Scientist: The target is a RelE/ParE family toxin from a type II toxin-antitoxin system of Enterobacterales: MRMDNLLRLFVEWSYNKERKKSGITDFQLRQLVVELLADPKDGSLGGGVYKKRVALQAGTRGGARTIIIYHQGDRVYFLDGWEKKDVPKSGPEIPPNVLNFYKLQSRMFKSKTENQIKTDLENKVYIEMAKAEVEKKYD

The starting binder is a nanobody, numbered sequentially along its chain: QVQLVESGGGLVQPGRSLRLSCAASGYEREIAFMAWYRQAPGKQRELVASIFSRVSTIYADSVKGRFTISRDNGKNTVYLQMNSLKPEDTAVYYCNVIRFNYWGQGTQVTVSS

Predicted starting complex, target first:
């Protein structure tokens, strides 16, 4: 079987609505995938979970954050996000219980079959964006 | 300032059902992550069920098949349908917005003959 250069991209239903309100485009989400693949250690939270920064054009200081689950070589899931200005002043930006929740979602997503993904799409758990072509390195 | 108000608790006999409601106010965006926790006397607060998005749910093993978490689309209201209640389900039930760690005052559920 030939090596697959295409990644499937999914966006959690509620996050898809909120990122659009923030002005975060499909192009910007694809650019986060490019950044993730170029430097896989940057933003890693463990368990295939990543936090990436997204610049906002509307003058929002600090931009936004997007939580990404990456199933290596297969698919990407944009799970959650927020504008930096909305982070509560006290406590960590990602509390330990929230991080554990992201890692649980990562394990669940990675174990899904094609039939389960189809059902999730029909039930509007997430939407699927156009696939992203990824330049593979041969070394 | 997000405010959470739980309702629907009460005293019921084993085998009966209750439906808990939680309404969140003071936040105009959709809250993606909402949960129910419970705390029995002398025990630590434990996760009962959580929901993110419309249909992505997680349940504690002790309530799977008996409890169902759900939400109203477009509203920050979450429900917990509790069927086949057992005495060990007796606790104060709390609603929680997971990411912001906001909690309600709780609603008492007592299952006793």
């Amino acid at each position: 079987m030939r090596m697959d250069n295409l990644l499937r991209l999914f966006v959690e239903w509620s996050y898809n609505k909120e990122r659009k309100k923030s002005g975060i485009t499909d192009f910007q989400l694809r650019q986060l995938v490019v950044e993730l693949l170029a430097d896989p250690k940057d933003g890693s939270l463990g368990g295939g979970v990543y936090k990436k920064r997204v610049a906002l054009q509307a003058g929002t200081r600090g931009g936004a954050r997007t939580i990404i689950i990456y199933h290596q070589g297969d698919r990407v899931y944009f799970l959650d996000g927020w504008e930096k200005k909305d982070v509560p002043k006290s406590g960590p930006e990602i509390p330990p219980n929230v991080l554990n929740f992201y890692k649980l979602q990562s394990r669940m997503f990675k174990s899904k079959t094609e039939n389960q993904i189809k059902t999730d799409l029909e039930n509007k758990v997430y939407i699927e964006m156009a696939k992203a072509e990824v330049e593979k390195k041969y070394d | 300032q997000v405010q959470l108000v739980e309702s629907g608790g009460g005293l019921v006999q084993p085998g009966r059902s209750l439906r808990l409601s939680c309404a969140a106010s003071g936040y105009e965006r959709e809250i993606a992550f909402m949960a129910w926790y419970r705390q029995a006397p002398g025990k630590q607060r434990e996760l009962v069920a959580s929901i993110f998005s419309r249909v992505s749910t997680i349940y504690a093993d002790s309530v799977k098949g008996r409890f169902t978490i759900s939400r109203d689309n477009g509203k920050n209201t979450v429900y917990l349908q509790m069927n086949s209640l057992k005495p060990e389900d007796t606790a104060v039930y709390y609603c929680n917005v997971i990411r912001f760690n906001y909690w309600g005052q709780g609603t008492q559920v007592t299952v006793s003959s």

Where does it sit?

Colleague: All structures and binding effects here are computed, not measured. The nanobody covers target strands carrying E12, L79 and D80, and helices carrying K17, E18, V98, F101 and L104.

Scientist: Its CDR2 residue I58 rests on target L104, while R99 in CDR3 meets target D80, G81 and W82. What about I58->Y with R99->K?

Colleague: The pair is predicted to boost binding greatly and becomes the template. Y58 stays on L104. K99 keeps the D80 salt bridge and G81 backbone hydrogen bond, leaves W82, and gains a salt bridge to target E18. Lysine may suit this acidic patch, but either mutation could be responsible.

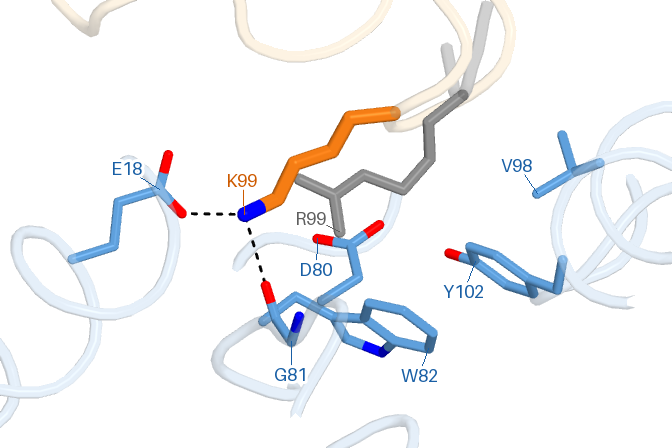
R99->K near target E18, D80 and G81, with the old side chain gray, the new one orange and target residues blue. Here and below, any dashes link polar atoms that lie close in one sampled model; some don't hold up in repeat predictions, and the text doesn't count them.

Scientist: S53 in CDR2 hydrogen-bonds to target E12 and touches V125. And S53->G?

Colleague: It is predicted to be harmful. Glycine makes no stable contact, and losing the hydroxyl's bond probably explains the cost.

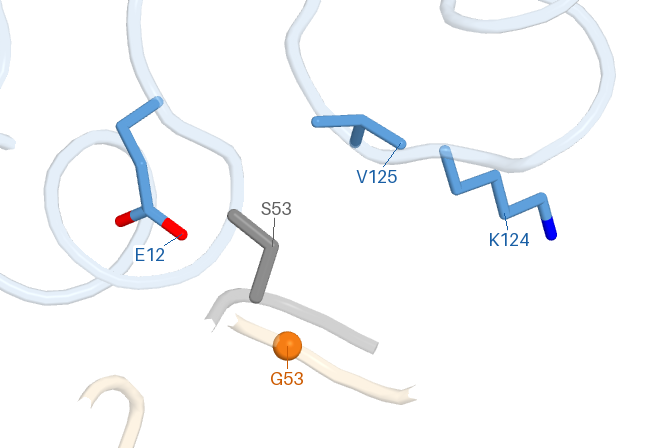
S53->G beside target E12, K124 and V125.

Scientist: In CDR1, F33 lies against target E12, L79, D80 and F101. What does F33->Y do?

Colleague: Predicted binding diminishes sharply. Tyrosine retains only F101, suggesting that its extra hydroxyl fits poorly in this partly hydrophobic spot.

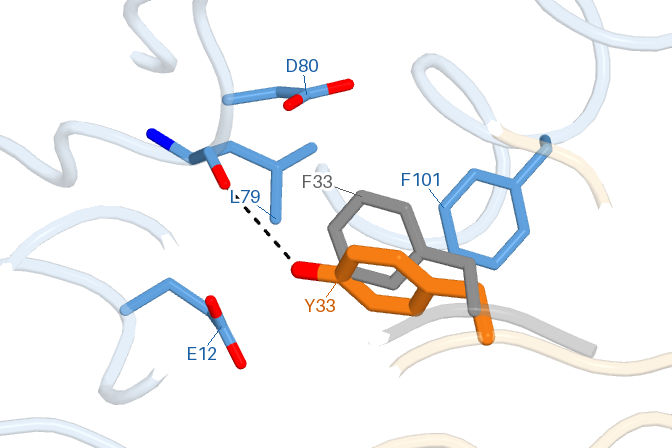
F33->Y among target E12, L79, D80 and F101.

Scientist: Suppose we combine F52->L and Y58->N in CDR2 with K99->R. F52 touches target E12, F101, Q105 and F109, Y58 covers L104, and K99 reaches E18, D80 and G81.

Colleague: That mutant is predicted to be very harmful. L52 keeps just E12, N58 remains on L104, and R99 keeps only D80. Small, polar asparagine may cover leucine poorly, and the lysine's other bonds may be missed, but the effects can't be separated.

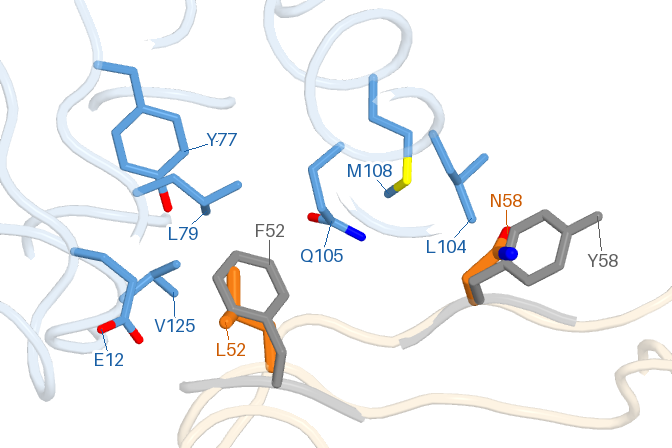
F52->L and Y58->N near target E12, L104 and Q105.

Scientist: How about E30->S, R54->Y and F100->V, one in each CDR? E30 pairs with target K17, R54 touches K124, and F100 nestles against W82, D86, V87 and P88.

Colleague: Together they are predicted to diminish binding severely. S30 touches target W13 and hydrogen-bonds to K17, but Y54 and V100 find no lasting partner, and K99 shifts from target D80 and G81 to E12 and S14. Valine may be too short to replace the ring, though it is only one suspect.

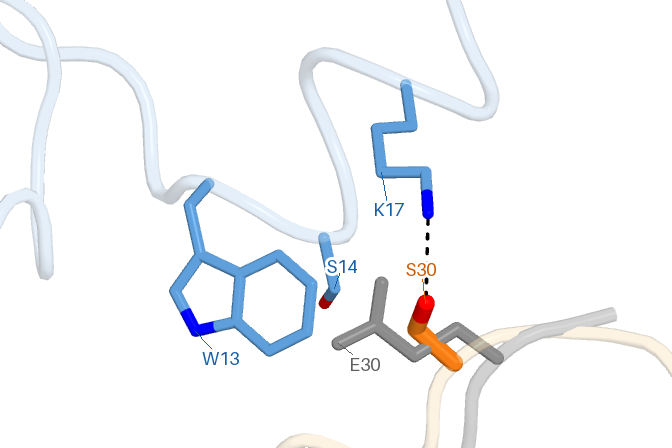
E30->S with target W13, S14 and K17.

Scientist: A32 in CDR1 only grazes target E12 and S14. What if A32->Q joins R54->T and F100->H, changing the residues on target K124 and the W82 patch?

Colleague: The combination is predicted to be very harmful. Q32 hydrogen-bonds to target E12 and the L79 backbone, T54 brushes W13 and V125, and the more polar H100 loses its patch. Those new bonds apparently cannot offset the losses.

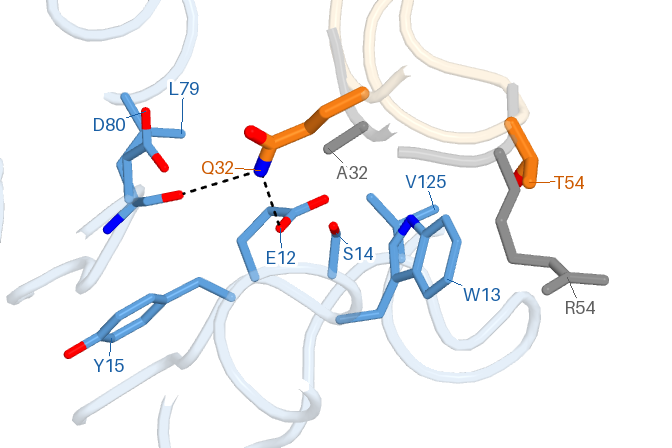
A32->Q and R54->T near target E12, W13, L79 and V125.

Scientist: I98 in CDR3 sits against target V98 and F101. How does I98->T fare?

Colleague: It is predicted to diminish binding. Threonine touches both residues still, but probably offers these hydrophobic neighbors a smaller, more polar surface.

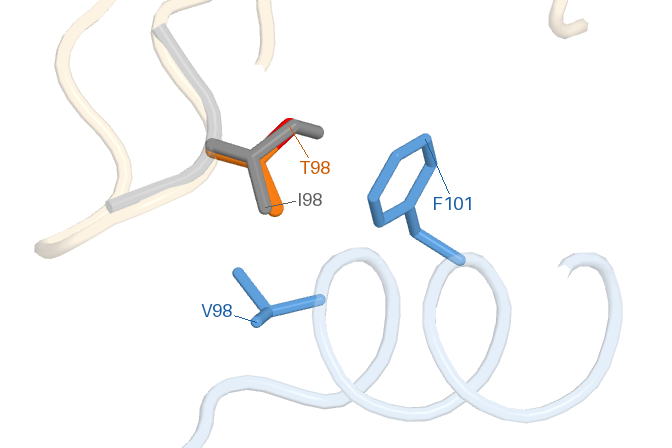
I98->T against target V98 and F101.

Scientist: Back to the serine contacting target E12 and V125: what about S53->I?

Colleague: This mutation is predicted to be harmful. Isoleucine settles on nothing and, like glycine, cannot supply the side-chain hydrogen bond to E12.

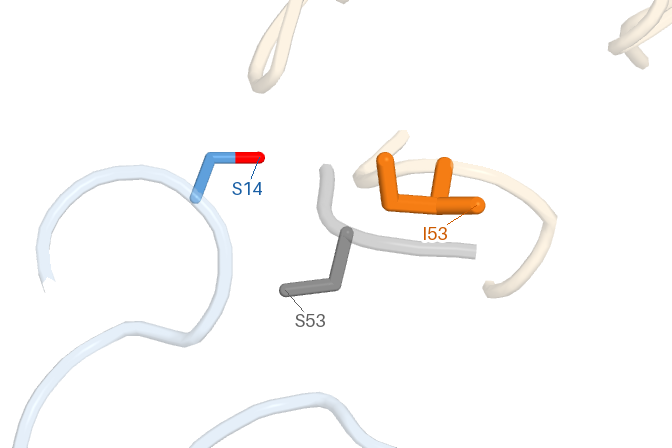
S53->I near target S14, with the old binder overlaid on the new pose.

Scientist: Take E30->Y, F52->L and Y58->N. The old residues meet target K17, the surface around F101, and L104, respectively.

Colleague: Expected binding diminishes drastically. The mutant has no reliable modelled placement, so contacts cannot explain why.

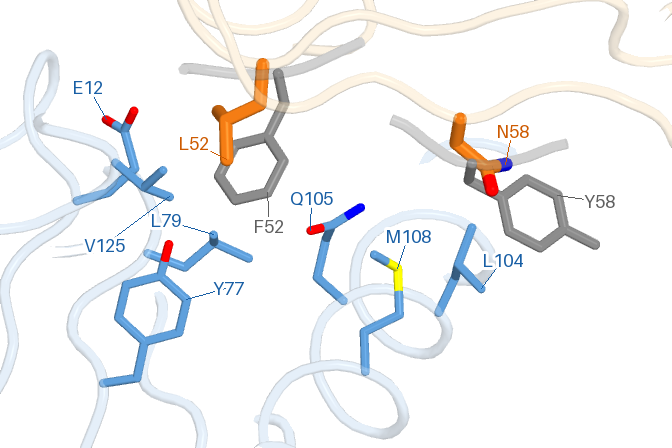
F52->L and Y58->N with target E12, L104 and Q105.

Scientist: In CDR3, I98 touches target V98 and F101, while the binder's N101 touches target P95 and V98 and hydrogen-bonds to N97. What about I98->M with N101->Q?

Colleague: These are predicted to be strongly harmful. M98 keeps only target V98, Q101 keeps only P95, and F100 loses target V87. The longer side chains may disturb the loop's fit.

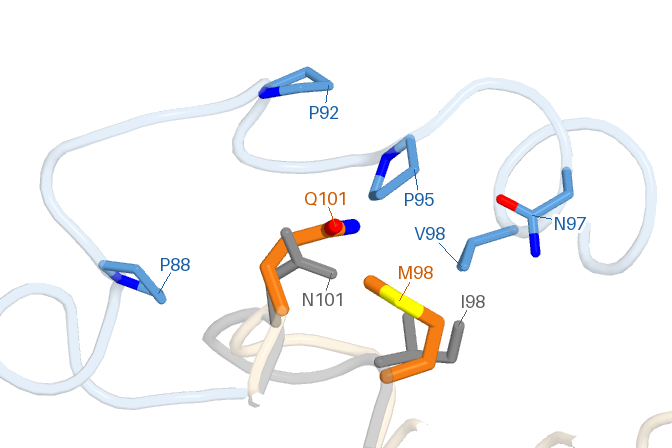
I98->M and N101->Q near target P95, N97 and V98, with the old binder overlaid on the new pose.

Scientist: And F52->W with N96->D? F52 meets target E12, F101, Q105 and F109, while N96 in CDR3 just skims target N97.

Colleague: A large drop in binding is predicted. W52 trades Q105 and F109 for target L79 and D80, and D96 still only skims N97. S53 loses target V125, and N101 loses target V98. Either the bulkier ring or the added negative charge could be at fault.

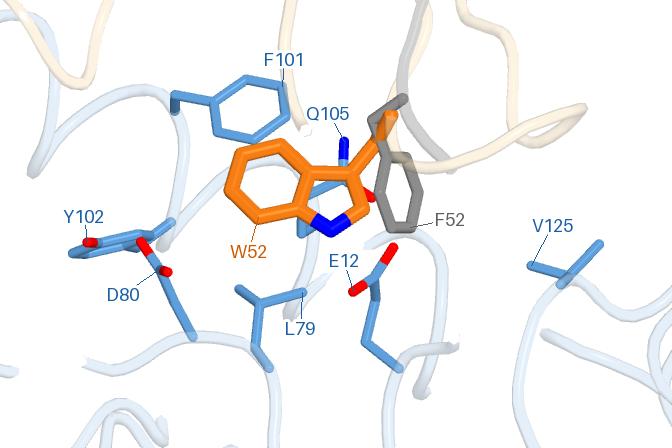
F52->W among target E12, L79, D80 and F101.

Scientist: What does F52->L do alone, starting from those same four contacts?

Colleague: It is predicted to boost binding and joins the template. Leucine touches target E12 and takes over V125 from S53. Contacts alone don't explain the gain, although a smaller side chain may fit more comfortably. The earlier mutants containing L52 probably suffered from their other mutations, and both had Y58->N.

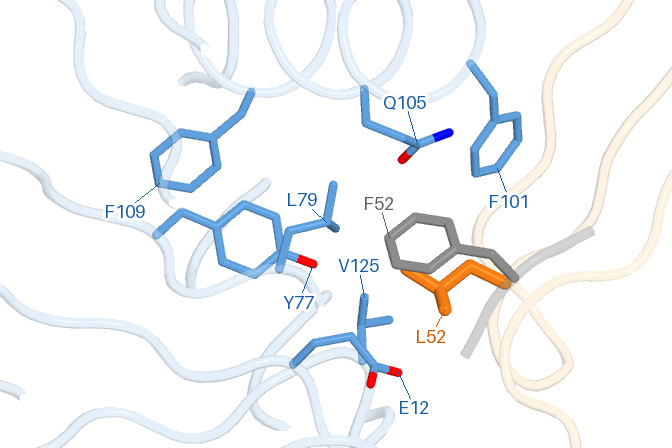
F52->L near target E12, F101 and V125.

Scientist: Consider S56->T in CDR2 with F100->L and N101->D. S56 touches target V125, F100 the W82 patch, and N101 target P95, N97 and V98.

Colleague: This mutant is predicted to be very harmful. Its position on the target is too uncertain to read contacts from. It alters two well-connected CDR3 residues, but no single cause emerges.

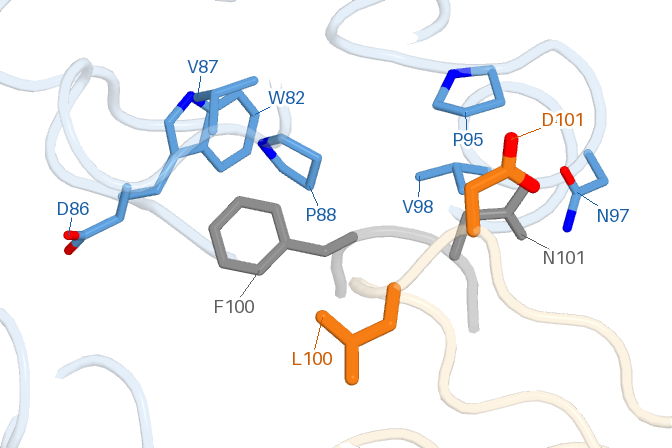
F100->L and N101->D near target W82, P88 and N97, with the mutant overlaid on the template's pose.

Scientist: In this template, S53 only brushes target N123 and K124. What does S53->G do here?

Colleague: It is predicted to be harmless, with no clear gain, so serine stays. Glycine makes no stable contact, and binder R29 loses target E18. Serine's E12 bond is already absent, so there is presumably less to lose.

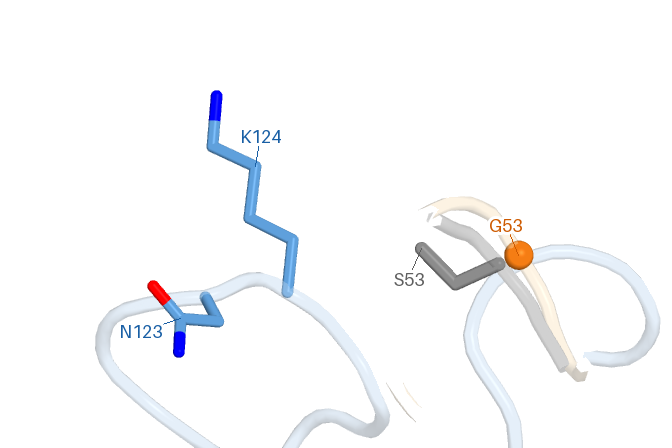
S53->G beside target N123 and K124.

Scientist: What about E28->T and A32->G in CDR1, plus R54->F? E28 and R54 now lack stable contacts, and A32 grazes target E12 and S14.

Colleague: The trio is predicted to be helpful and is kept. T28 and F54 have no regular partners either, and G32 grazes S14. However, framework L47 now meets target F101, and V55 in CDR2 meets target V125. The benefit may be indirect and can't be assigned to one mutation.

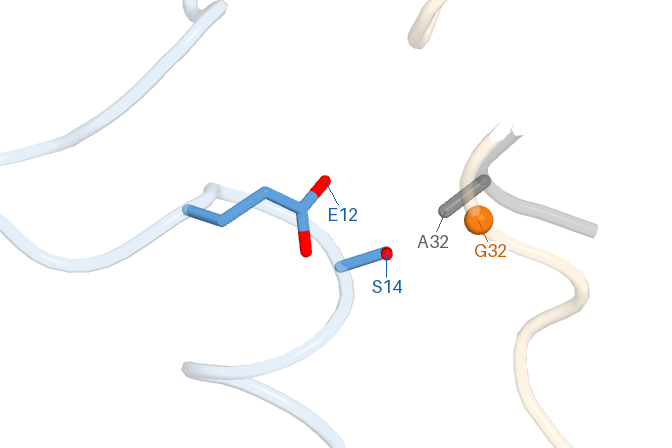
A32->G near target E12 and S14.

Scientist: Which design comes out best overall?

Colleague: That last mutant, carrying E28->T, A32->G, F52->L, R54->F, I58->Y and R99->K. It has a confidently modelled interface and is predicted to bind far better than the start: QVQLVESGGGLVQPGRSLRLSCAASGYTREIGFMAWYRQAPGKQRELVASILSFVSTYYADSVKGRFTISRDNGKNTVYLQMNSLKPEDTAVYYCNVIKFNYWGQGTQVTVSS

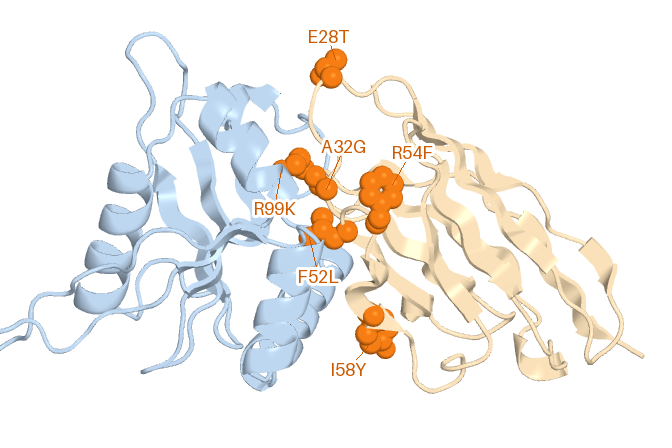
The final complex, with the target pale blue, the binder pale orange and side chains differing from the start as orange spheres.

Scientist: So what does this target want from a binder?

Colleague: The predictions favor hydrophobic cover around target F101, with phenylalanine at binder position 33 and isoleucine at 98. Nearby, they favor leucine at 52, against target E12 and V125. The best design also puts Y58 on target L104 and M108, K99 on D80 and G81, F100 on the W82 patch, N101 on N97, and E30 on K21, although those positions change only in combinations.

They argue against added hydroxyls at binder positions 33 and 98, and against removing S53 while it bonds to target E12. Every mutant replacing E30, F100 or N101, or introducing N58, is predicted to fare much worse, so those changes are best avoided, even though individual blame is uncertain.